# Side-chain swaps in an antibody Fv against NsrR

The target was the bacterial HTH-type transcriptional regulator NsrR: MNLTRFTDYSLRVLLYVATQSDNRLANIQEIATVYGISNHHLVKIVHKLGNLGLLETVRGRHGGIRLAIRPEDINVGWVVRQTEENWNIVECFDEENGFCILNPACRLKNILAKALQAYLAELDHYTLADLIINRETLQELLSSGIKES

The starting Fv, with heavy (H:) and light (L:) chains each numbered sequentially, was: VH: EVQLQESGPSLVKPSQTLSLTCSVTGDSYSDLAISWIRKFPGNKLEYMGYIAYDGDTNYHPSLKSRISITRDTSKNQHYLQLSSVTTEDTATYYCANRLPIYWGEGTLVTVSA VL: DIVLTQSPATLSVTPGDSVSLSCRASQSVSSILHWYQQKSHESPRLLIKYAKKLESGIPSRFSGSGSGTDFTLSINSVETEDFGMYFCQQNLLLLLTFGGGTKLEIK

Structure prediction before any mutation:
């Protein structure tokens, strides 16, 4: 089971922004450069994260983006739920488009649903603050990607 | 730190439109997502809706026909309008961020003839 | 829509008592549940986030526990400043809801 690219990049954007110094604002171009991601995808990700209340923008020549709330307030499981819109890991989870002759009695569907709940419940134990415990190391790695900015 | 302050009239007549302003101060950010929440006299809280930082809105279904949340990015202000009010709309109104909720000071609005 | 049911509706205690407040969700909210305190004439104040994480500046006599559908806010040795209303709030998806509240009052 893989996270979508959208969810992966969402978490990476939050991580990047969270590791910047308190007075430094990030922009989409520098994040795109660090992670090798198209500006087009990042614009959509930043837009989604802003709508969720996780990012805010500062306008003007010296503007950019930063966290709208503290890293300790950003729950990882919550972010994953908001950025993952489809959890049909097998056809029979898809009640609109799935087909399974066993569906009403299918024990496999029930077992997989429990496994998905356990996956999300584990992520619910962590915040962005837990991901940046090694902030100094992360800052060094991310700075190496944008030293000319 | 961002600070949130509600303002507007404390008394509104039935059938009129309730209009409130949320002023965002401190580290001023015109694109901050803002929620509106109200507390009724019986201590019940109701999440009314929010405006996202791009201007998209999401309203509680029970209010969607009467509520409007807007903003003026040049003034760092957000606005709540609730039309066709009745005495049941008497409450303390708060603006807040979304998650976890950090509340403004609140403003009491009484709807009476 | 997720209904949060708080009990008891009112809890009368003497300062120094230890208490537990209950919040039950109509369906699992995992750990995405928060607790707020509201004293008379004040705005609500965040106490506990994500079921069990204490907000900065909140006294350690407050603690939270639970996951899924059953959550508890505990106050060890209630102080006179703790009297007021307590609310739970879920934010699992976009639709936010609050519990009906528990009033903590002096016996």
């Amino acid at each position: 089971m893989n996270l979508t690219r959208f969810t992966d990049y969402s978490l990476r954007v939050l991580l990047y922004v969270a590791t910047q110094s308190d007075n430094r604002l990030a922009n989409i171009q520098e994040i795109a450069t660090v992670y090798g991601i198209s500006n087009h995808h990042l614009v959509k990700i930043v837009h989604k994260l802003g709508n969720l209340g996780l990012l805010e923008t500062v306008r003007g020549r010296h503007g950019g983006i930063r966290l709208a709330i503290r890293p300790e307030d950003i729950n990882v499981g919550w972010v994953v739920r908001q950025t993952e819109e489809n959890w049909n890991i097998v056809e029979c989870f898809d009640e609109e488009n799935g087909f399974c002759i066993l569906n009403p009695a299918c024990r496999l569907k029930n077992i997989l649903a429990k496994a998905l709940q356990a996956y999300l419940a584990e992520l619910d134990h962590y915040t962005l603050a837990d991901l940046i415990i090694n902030r100094e190391t992360l800052q060094e790695l991310l700075s190496s990607g944008i030293k000319e900015s | 730190e961002v600070q949130l302050q509600e303002s507007g009239p404390s008394l509104v007549k039935p059938s009129q439109t309730l209009s409130l302003t949320c002023s965002v101060t401190g580290d001023s950010y015109s694109d901050l997502a803002i929620s509106w929440i109200r507390k009724f006299p019986g201590n019940k809280l109701e999440y009314m809706g929010y405006i996202a930082y791009d201007g998209d809105t999401n309203y509680h279904p029970s209010l969607k026909s009467r509520i409007s949340i807007t903003r003026d990015t040049s003034k760092n202000q957000h606005y709540l309008q609730l039309s066709s009010v009745t005495t049941e709309d008497t409450a303390t109104y708060y603006c807040a961020n979304r998650l976890p909720i950090y509340w403004g000071e609140g403003t009491l609005v009484t709807v009476s003839a | 829509d997720i209904v949060l049911t708080q009990s008891p509706a009112t809890l009368s205690v003497t300062p120094g008592d230890s208490v537990s407040l209950s919040c039950r969700a109509s369906q699992s909210v995992s750990s995405i549940l928060h607790w707020y305190q509201q004293k008379s004439h004040e705005s609500p104040r965040l106490l506990i986030k994500y079921a069990k994480k204490l907000e900065s500046g909140i006294p350690s006599r407050f603690s939270g526990s639970g996951s899924g559908t059953d959550f508890t806010l505990s106050i060890n040795s209630v102080e006179t400043e703790d009297f007021g209303m307590y609310f739970c709030q879920q934010n699992l998806l976009l639709l936010l809801t609050f519990g009906g509240g528990t009033k903590l009052e002096i016996k």

Every structure and every effect on binding described here came from computation rather than experiment.

1. In this binder, L:K49M in the framework and L:Y50L in CDR-L2 were predicted to reduce binding. Aliphatic side chains replaced a positive charge and an aromatic ring. Neither the starting Fv nor the mutant could be placed reliably on NsrR, so no contacts explained the loss. The start remained the baseline.

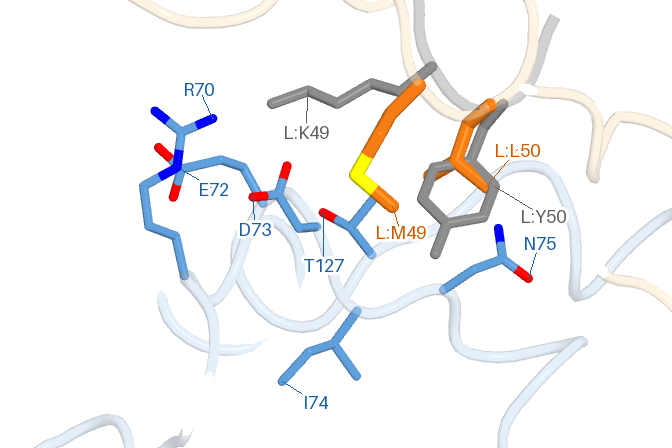
L:Y50L and L:K49M near target R70, E72, D73 and N75, with old side chains gray, new ones orange and target residues blue. Throughout, dashed lines are the polar contacts of just the one model drawn; the text counts only contacts that most of the models share.

2. By the model's reckoning, the mutant with H:Y29N in CDR-H1 and L:S30A in CDR-L1 was a weaker binder than the baseline. A ring became a small amide, and a serine lost its hydroxyl. The binding geometry remained uncertain, and the pair was dropped.

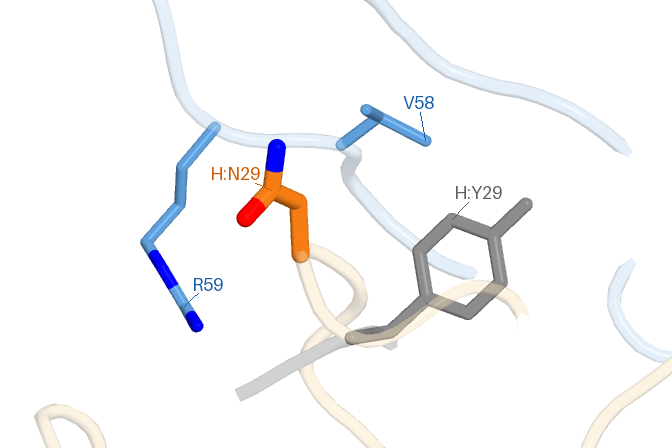
H:Y29N near target V58 and R59, with the old binder laid onto the new pose.

3. Owing to H:N97G and H:R98L in CDR-H3, the modelled complex weakened. Glycine may have loosened the loop, and leucine removed a charge, but without a dependable structure the cause stayed unknown. Neither swap was kept.

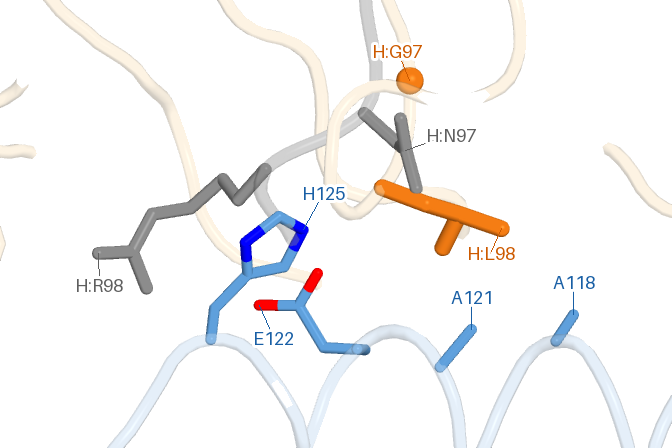
H:R98L and H:N97G near target A118, A121, E122 and H125, with the old binder laid onto the new pose.

4. As for H:S30Q in CDR-H1, H:L99K in CDR-H3 and L:I32E in CDR-L1, the binder ended up with worse predicted binding. Two hydrophobic side chains became charged, which can be costly if they are buried, though the placement was too uncertain to tell. The baseline stood.

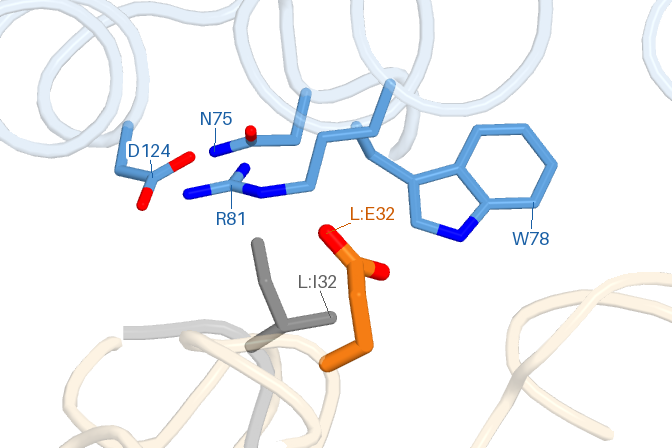
L:I32E near target N75, W78, R81 and D124.

5. With H:R98F in CDR-H3 and L:S30A in CDR-L1, binding was expected to be poorer. Again there were no trustworthy contacts to compare, and the mutant was discarded. Both hydrophobic replacements of H:R98 had now fared worse, but each had come with another swap.

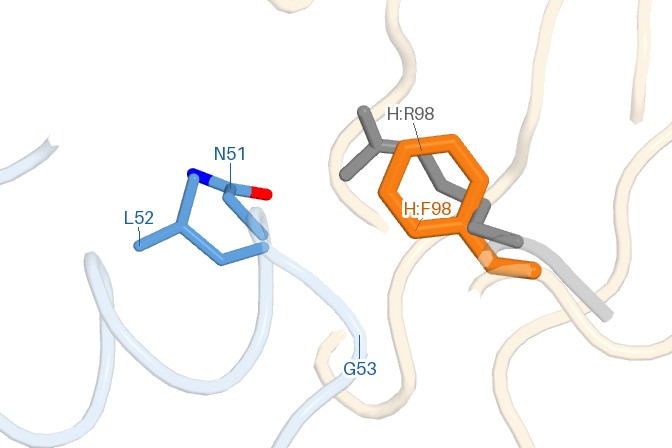
H:R98F near target N51, L52 and G53.

6. The verdict on H:Y29F and H:S30V in CDR-H1 was that the mutant was predicted to bind better. The previously unplaced Fv now took up a credible position. H:F29 lay against target R59, with a hydrogen bond joining their backbones, while H:V30 rested on target E56. Shedding the hydroxyls may have helped the loop settle against the nonpolar stems of these charged residues. Neither swap could be credited alone, and both entered the baseline.

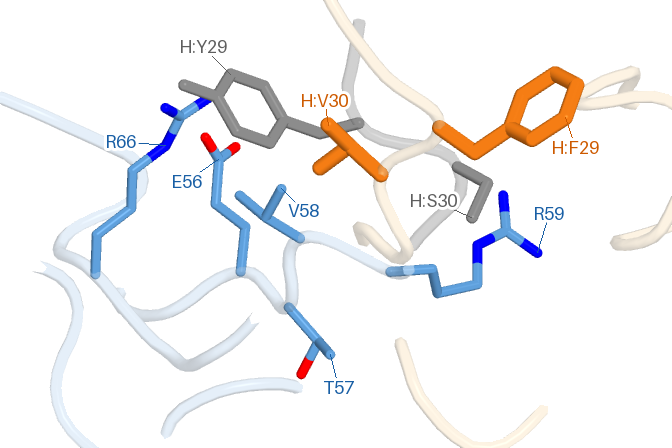
H:S30V and H:Y29F near target E56, T57, V58, R59 and R66.

7. In this binder, H:Y53E in CDR-H2 and L:I32Y in CDR-L1 reduced computed binding. H:Y53 had spread across target H47, G50, N51, E56 and T57, with a hydrogen bond to T57 and a backbone one to N51. L:I32 had leaned on target W78. The mutant lost its reliable placement, so blame could not be divided between the removed ring and the added one. It was set aside.

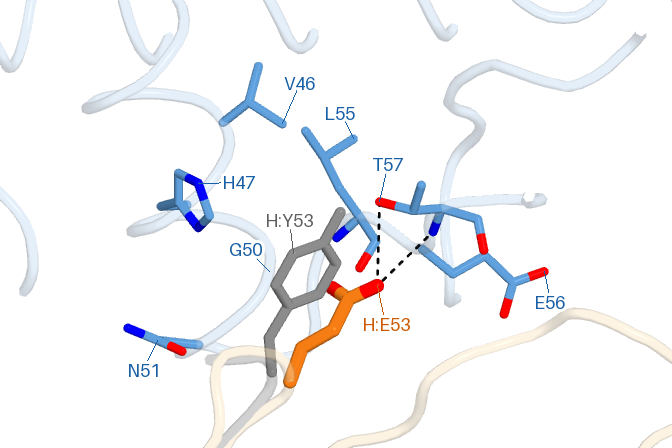
H:Y53E near target H47, G50, N51, E56 and T57.

8. By the model's reckoning, the mutant with H:F29M in CDR-H1 and L:Y50I in CDR-L2 was a far weaker binder than the baseline. H:F29 had lain along target R59, while L:Y50 had covered target D73 and N75 and hydrogen-bonded to the D73 backbone. Isoleucine's side chain cannot supply that bond, a plausible contributor, although the new geometry was too doubtful to inspect. Both swaps were dropped.

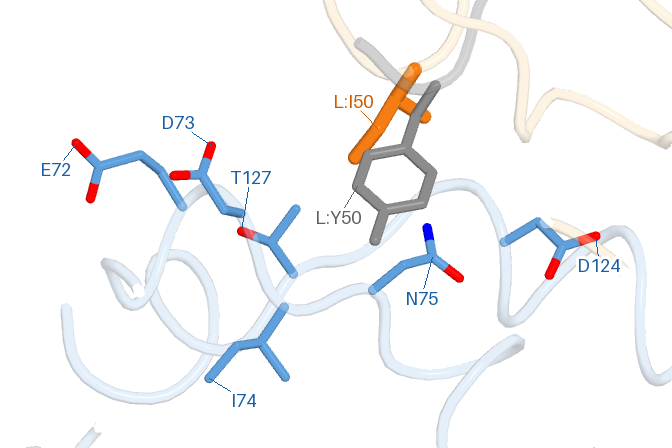
L:Y50I near target E72, D73, I74 and N75.

9. With H:Y102V in CDR-H3, L:S31K in CDR-L1 and framework L:K49N, the predicted complex stayed about as stable as before. H:Y102 had only grazed target A68, I69 and R70, and valine made no lasting contact. L:K31 lay against target D124 and H125, where serine had just brushed D124. L:N49 traded a salt bridge to target D73 for a hydrogen bond and lost contact with E72, but removed a positive charge beside R70. Nearby, L:I32 reached target R81, and L:Y50 reached W78 but lost its bond to the D73 backbone. Gains and losses may have cancelled, and the baseline was unchanged.

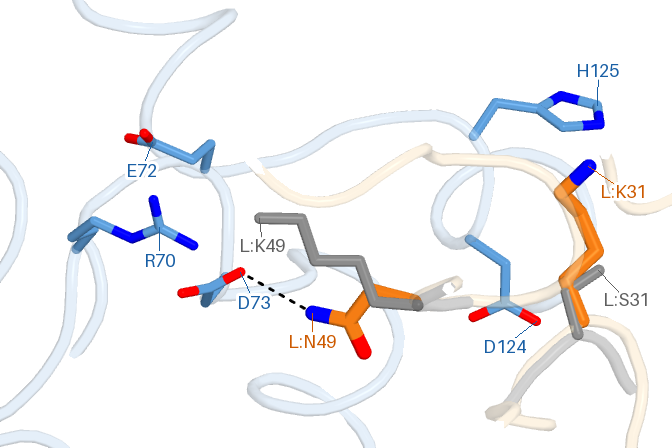
L:K49N and L:S31K near target R70, E72, D73, D124 and H125.

10. As for H:F29N in CDR-H1 with H:A52G and H:Y53E in CDR-H2, the binder ended up with better predicted binding. H:N29 kept the backbone bond to target R59 without the ring's packing, and H:G52 only skimmed target N51, where alanine had rested. H:E53 covered less surface than tyrosine but still met target G50 and hydrogen-bonded to T57. Elsewhere, H:D27 gained a salt bridge to target R66, H:R98 met G53 and L:I32 met D124, while H:D54 lost its backbone bond to N51. The smaller residues may have let the loops reseat. H:N29 and H:E53 had each appeared in a losing mutant, so context seemed to matter. All three swaps were carried forward.

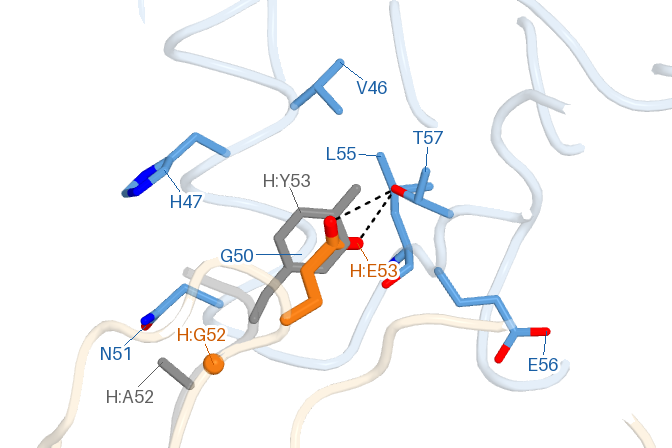
H:Y53E and H:A52G near target H47, G50, N51 and T57.

11. With H:D56S in CDR-H2 and L:I32Y in CDR-L1, binding was expected to be poorer. H:D56 had hydrogen-bonded to target H47, whereas serine merely brushed N51. L:Y32 kept isoleucine's contacts with target W78 and D124, extended to N75 and R81, and hydrogen-bonded to N75, R81, D124 and the W78 backbone. L:K49 gained packing against target D73, while H:R98 left G53. The richer contacts did not explain the decline, and the baseline stood.

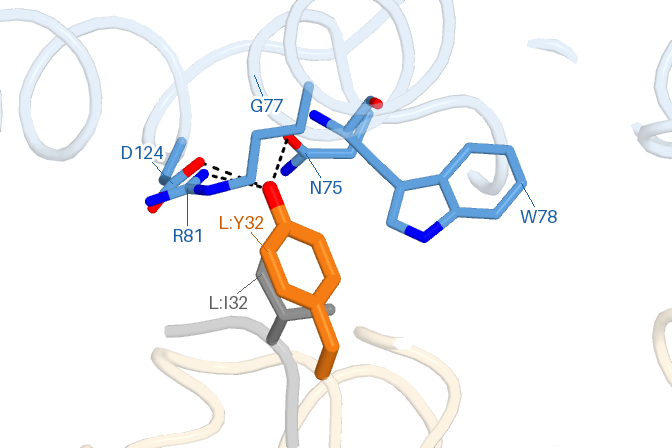
L:I32Y near target N75, W78, R81 and D124.

12. The verdict on H:D56S in CDR-H2 with L:S31I in CDR-L1 was that the mutant was predicted to bind better. H:S56 again gave up the bond to target H47. L:I31 nestled against target D124 and H125, a helical surface that serine had hardly reached. H:E53 and H:D54 gained backbone hydrogen bonds to target N51, while L:I32 drew back from W78. Since mutant 11 shared H:D56S, the comparison favored L:S31I over L:I32Y, perhaps because isoleucine filled open space beside the helix. The effect of H:D56S alone remained unknown. Both swaps joined the baseline.

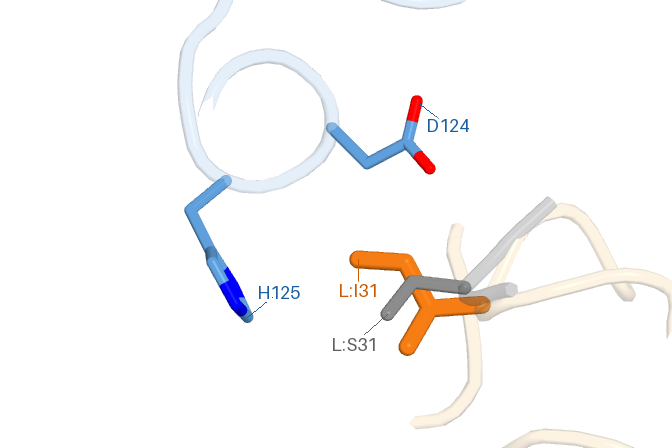
L:S31I near target D124 and H125.

13. In this binder, L:S30A in CDR-L1 and L:E55D in CDR-L2 did not appreciably alter predicted binding. Alanine lost serine's hydrogen bond to target D124. The shorter L:D55 kept the salt bridge to target R70 and no longer sat near acidic E72, though it stayed close to D73. L:I32 regained target W78, while L:Y50 lost its packing against D73. Reduced repulsion may have offset the lost bond. Neither swap was kept.

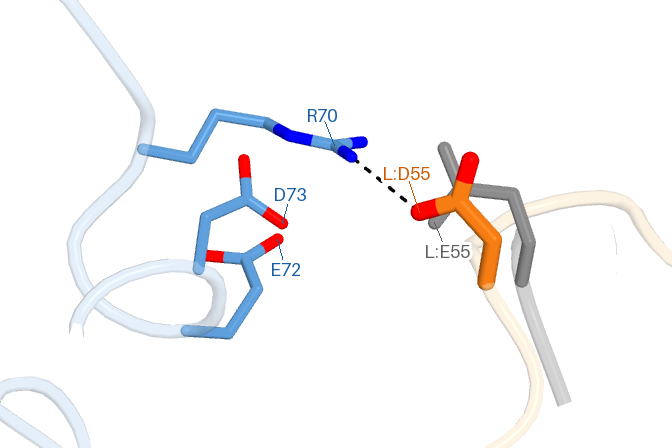
L:E55D near target R70, E72 and D73.

14. By the model's reckoning, the mutant with H:R98K in CDR-H3, L:I32Y in CDR-L1 and L:E55D in CDR-L2 was about as good a binder as the baseline. H:K98 lay on target L52 and G53 as arginine had, and L:D55 preserved the bridge to target R70. L:Y32 turned glancing contacts into packing and hydrogen bonds with target N75, W78 and D124, and also reached R81. These additions brought no net gain, possibly because burying polar groups costs their bonds to water. The baseline was retained.

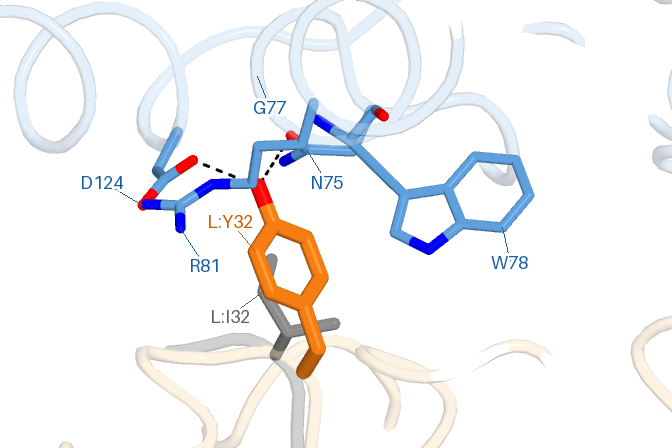
L:I32Y near target N75, G77, W78, R81 and D124.

The best design was mutant 12, which differed from the start by H:Y29N, H:S30V, H:A52G, H:Y53E, H:D56S and L:S31I. It was predicted to bind far better than the starting Fv, with moderate confidence in its modelled interface.

Its sequence was: VH: EVQLQESGPSLVKPSQTLSLTCSVTGDSNVDLAISWIRKFPGNKLEYMGYIGEDGSTNYHPSLKSRISITRDTSKNQHYLQLSSVTTEDTATYYCANRLPIYWGEGTLVTVSA VL: DIVLTQSPATLSVTPGDSVSLSCRASQSVSIILHWYQQKSHESPRLLIKYAKKLESGIPSRFSGSGSGTDFTLSINSVETEDFGMYFCQQNLLLLLTFGGGTKLEIK

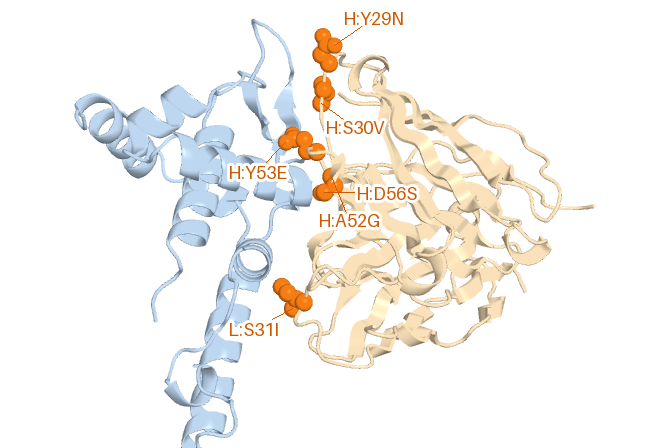
The whole final complex, with NsrR pale blue, the binder pale orange and side chains that differ from the start as orange spheres.

On the heavy chain, the predictions favored backbone pairing of H:N29 with target R59 and of H:D31 with T57, supported by acidic H:D27 and H:D31 facing R66 and R59. They favored compact, nonpolar H:V30 against target E56 and, as a set, H:N29, H:G52 and H:E53, the last hydrogen-bonding to T57. A long basic side chain at H:98 suited target L52 and G53, while hydrophobic H:L99 and H:I101 covered I69, with H:L99 also reaching W78.

On the light chain, the favored design placed branched, nonpolar L:I31 against target D124 and H125, aromatic L:Y50 over D73 and N75, and L:L92 and L:L93 along R81. Basic L:K49 paired with target E72 and D73, and either acid served at L:55 opposite R70. The predictions argued against aliphatic replacements of L:Y50, hydrophobic replacements of H:R98, lysine at H:99, and glutamate or tyrosine at L:32, although each was tried only alongside other swaps.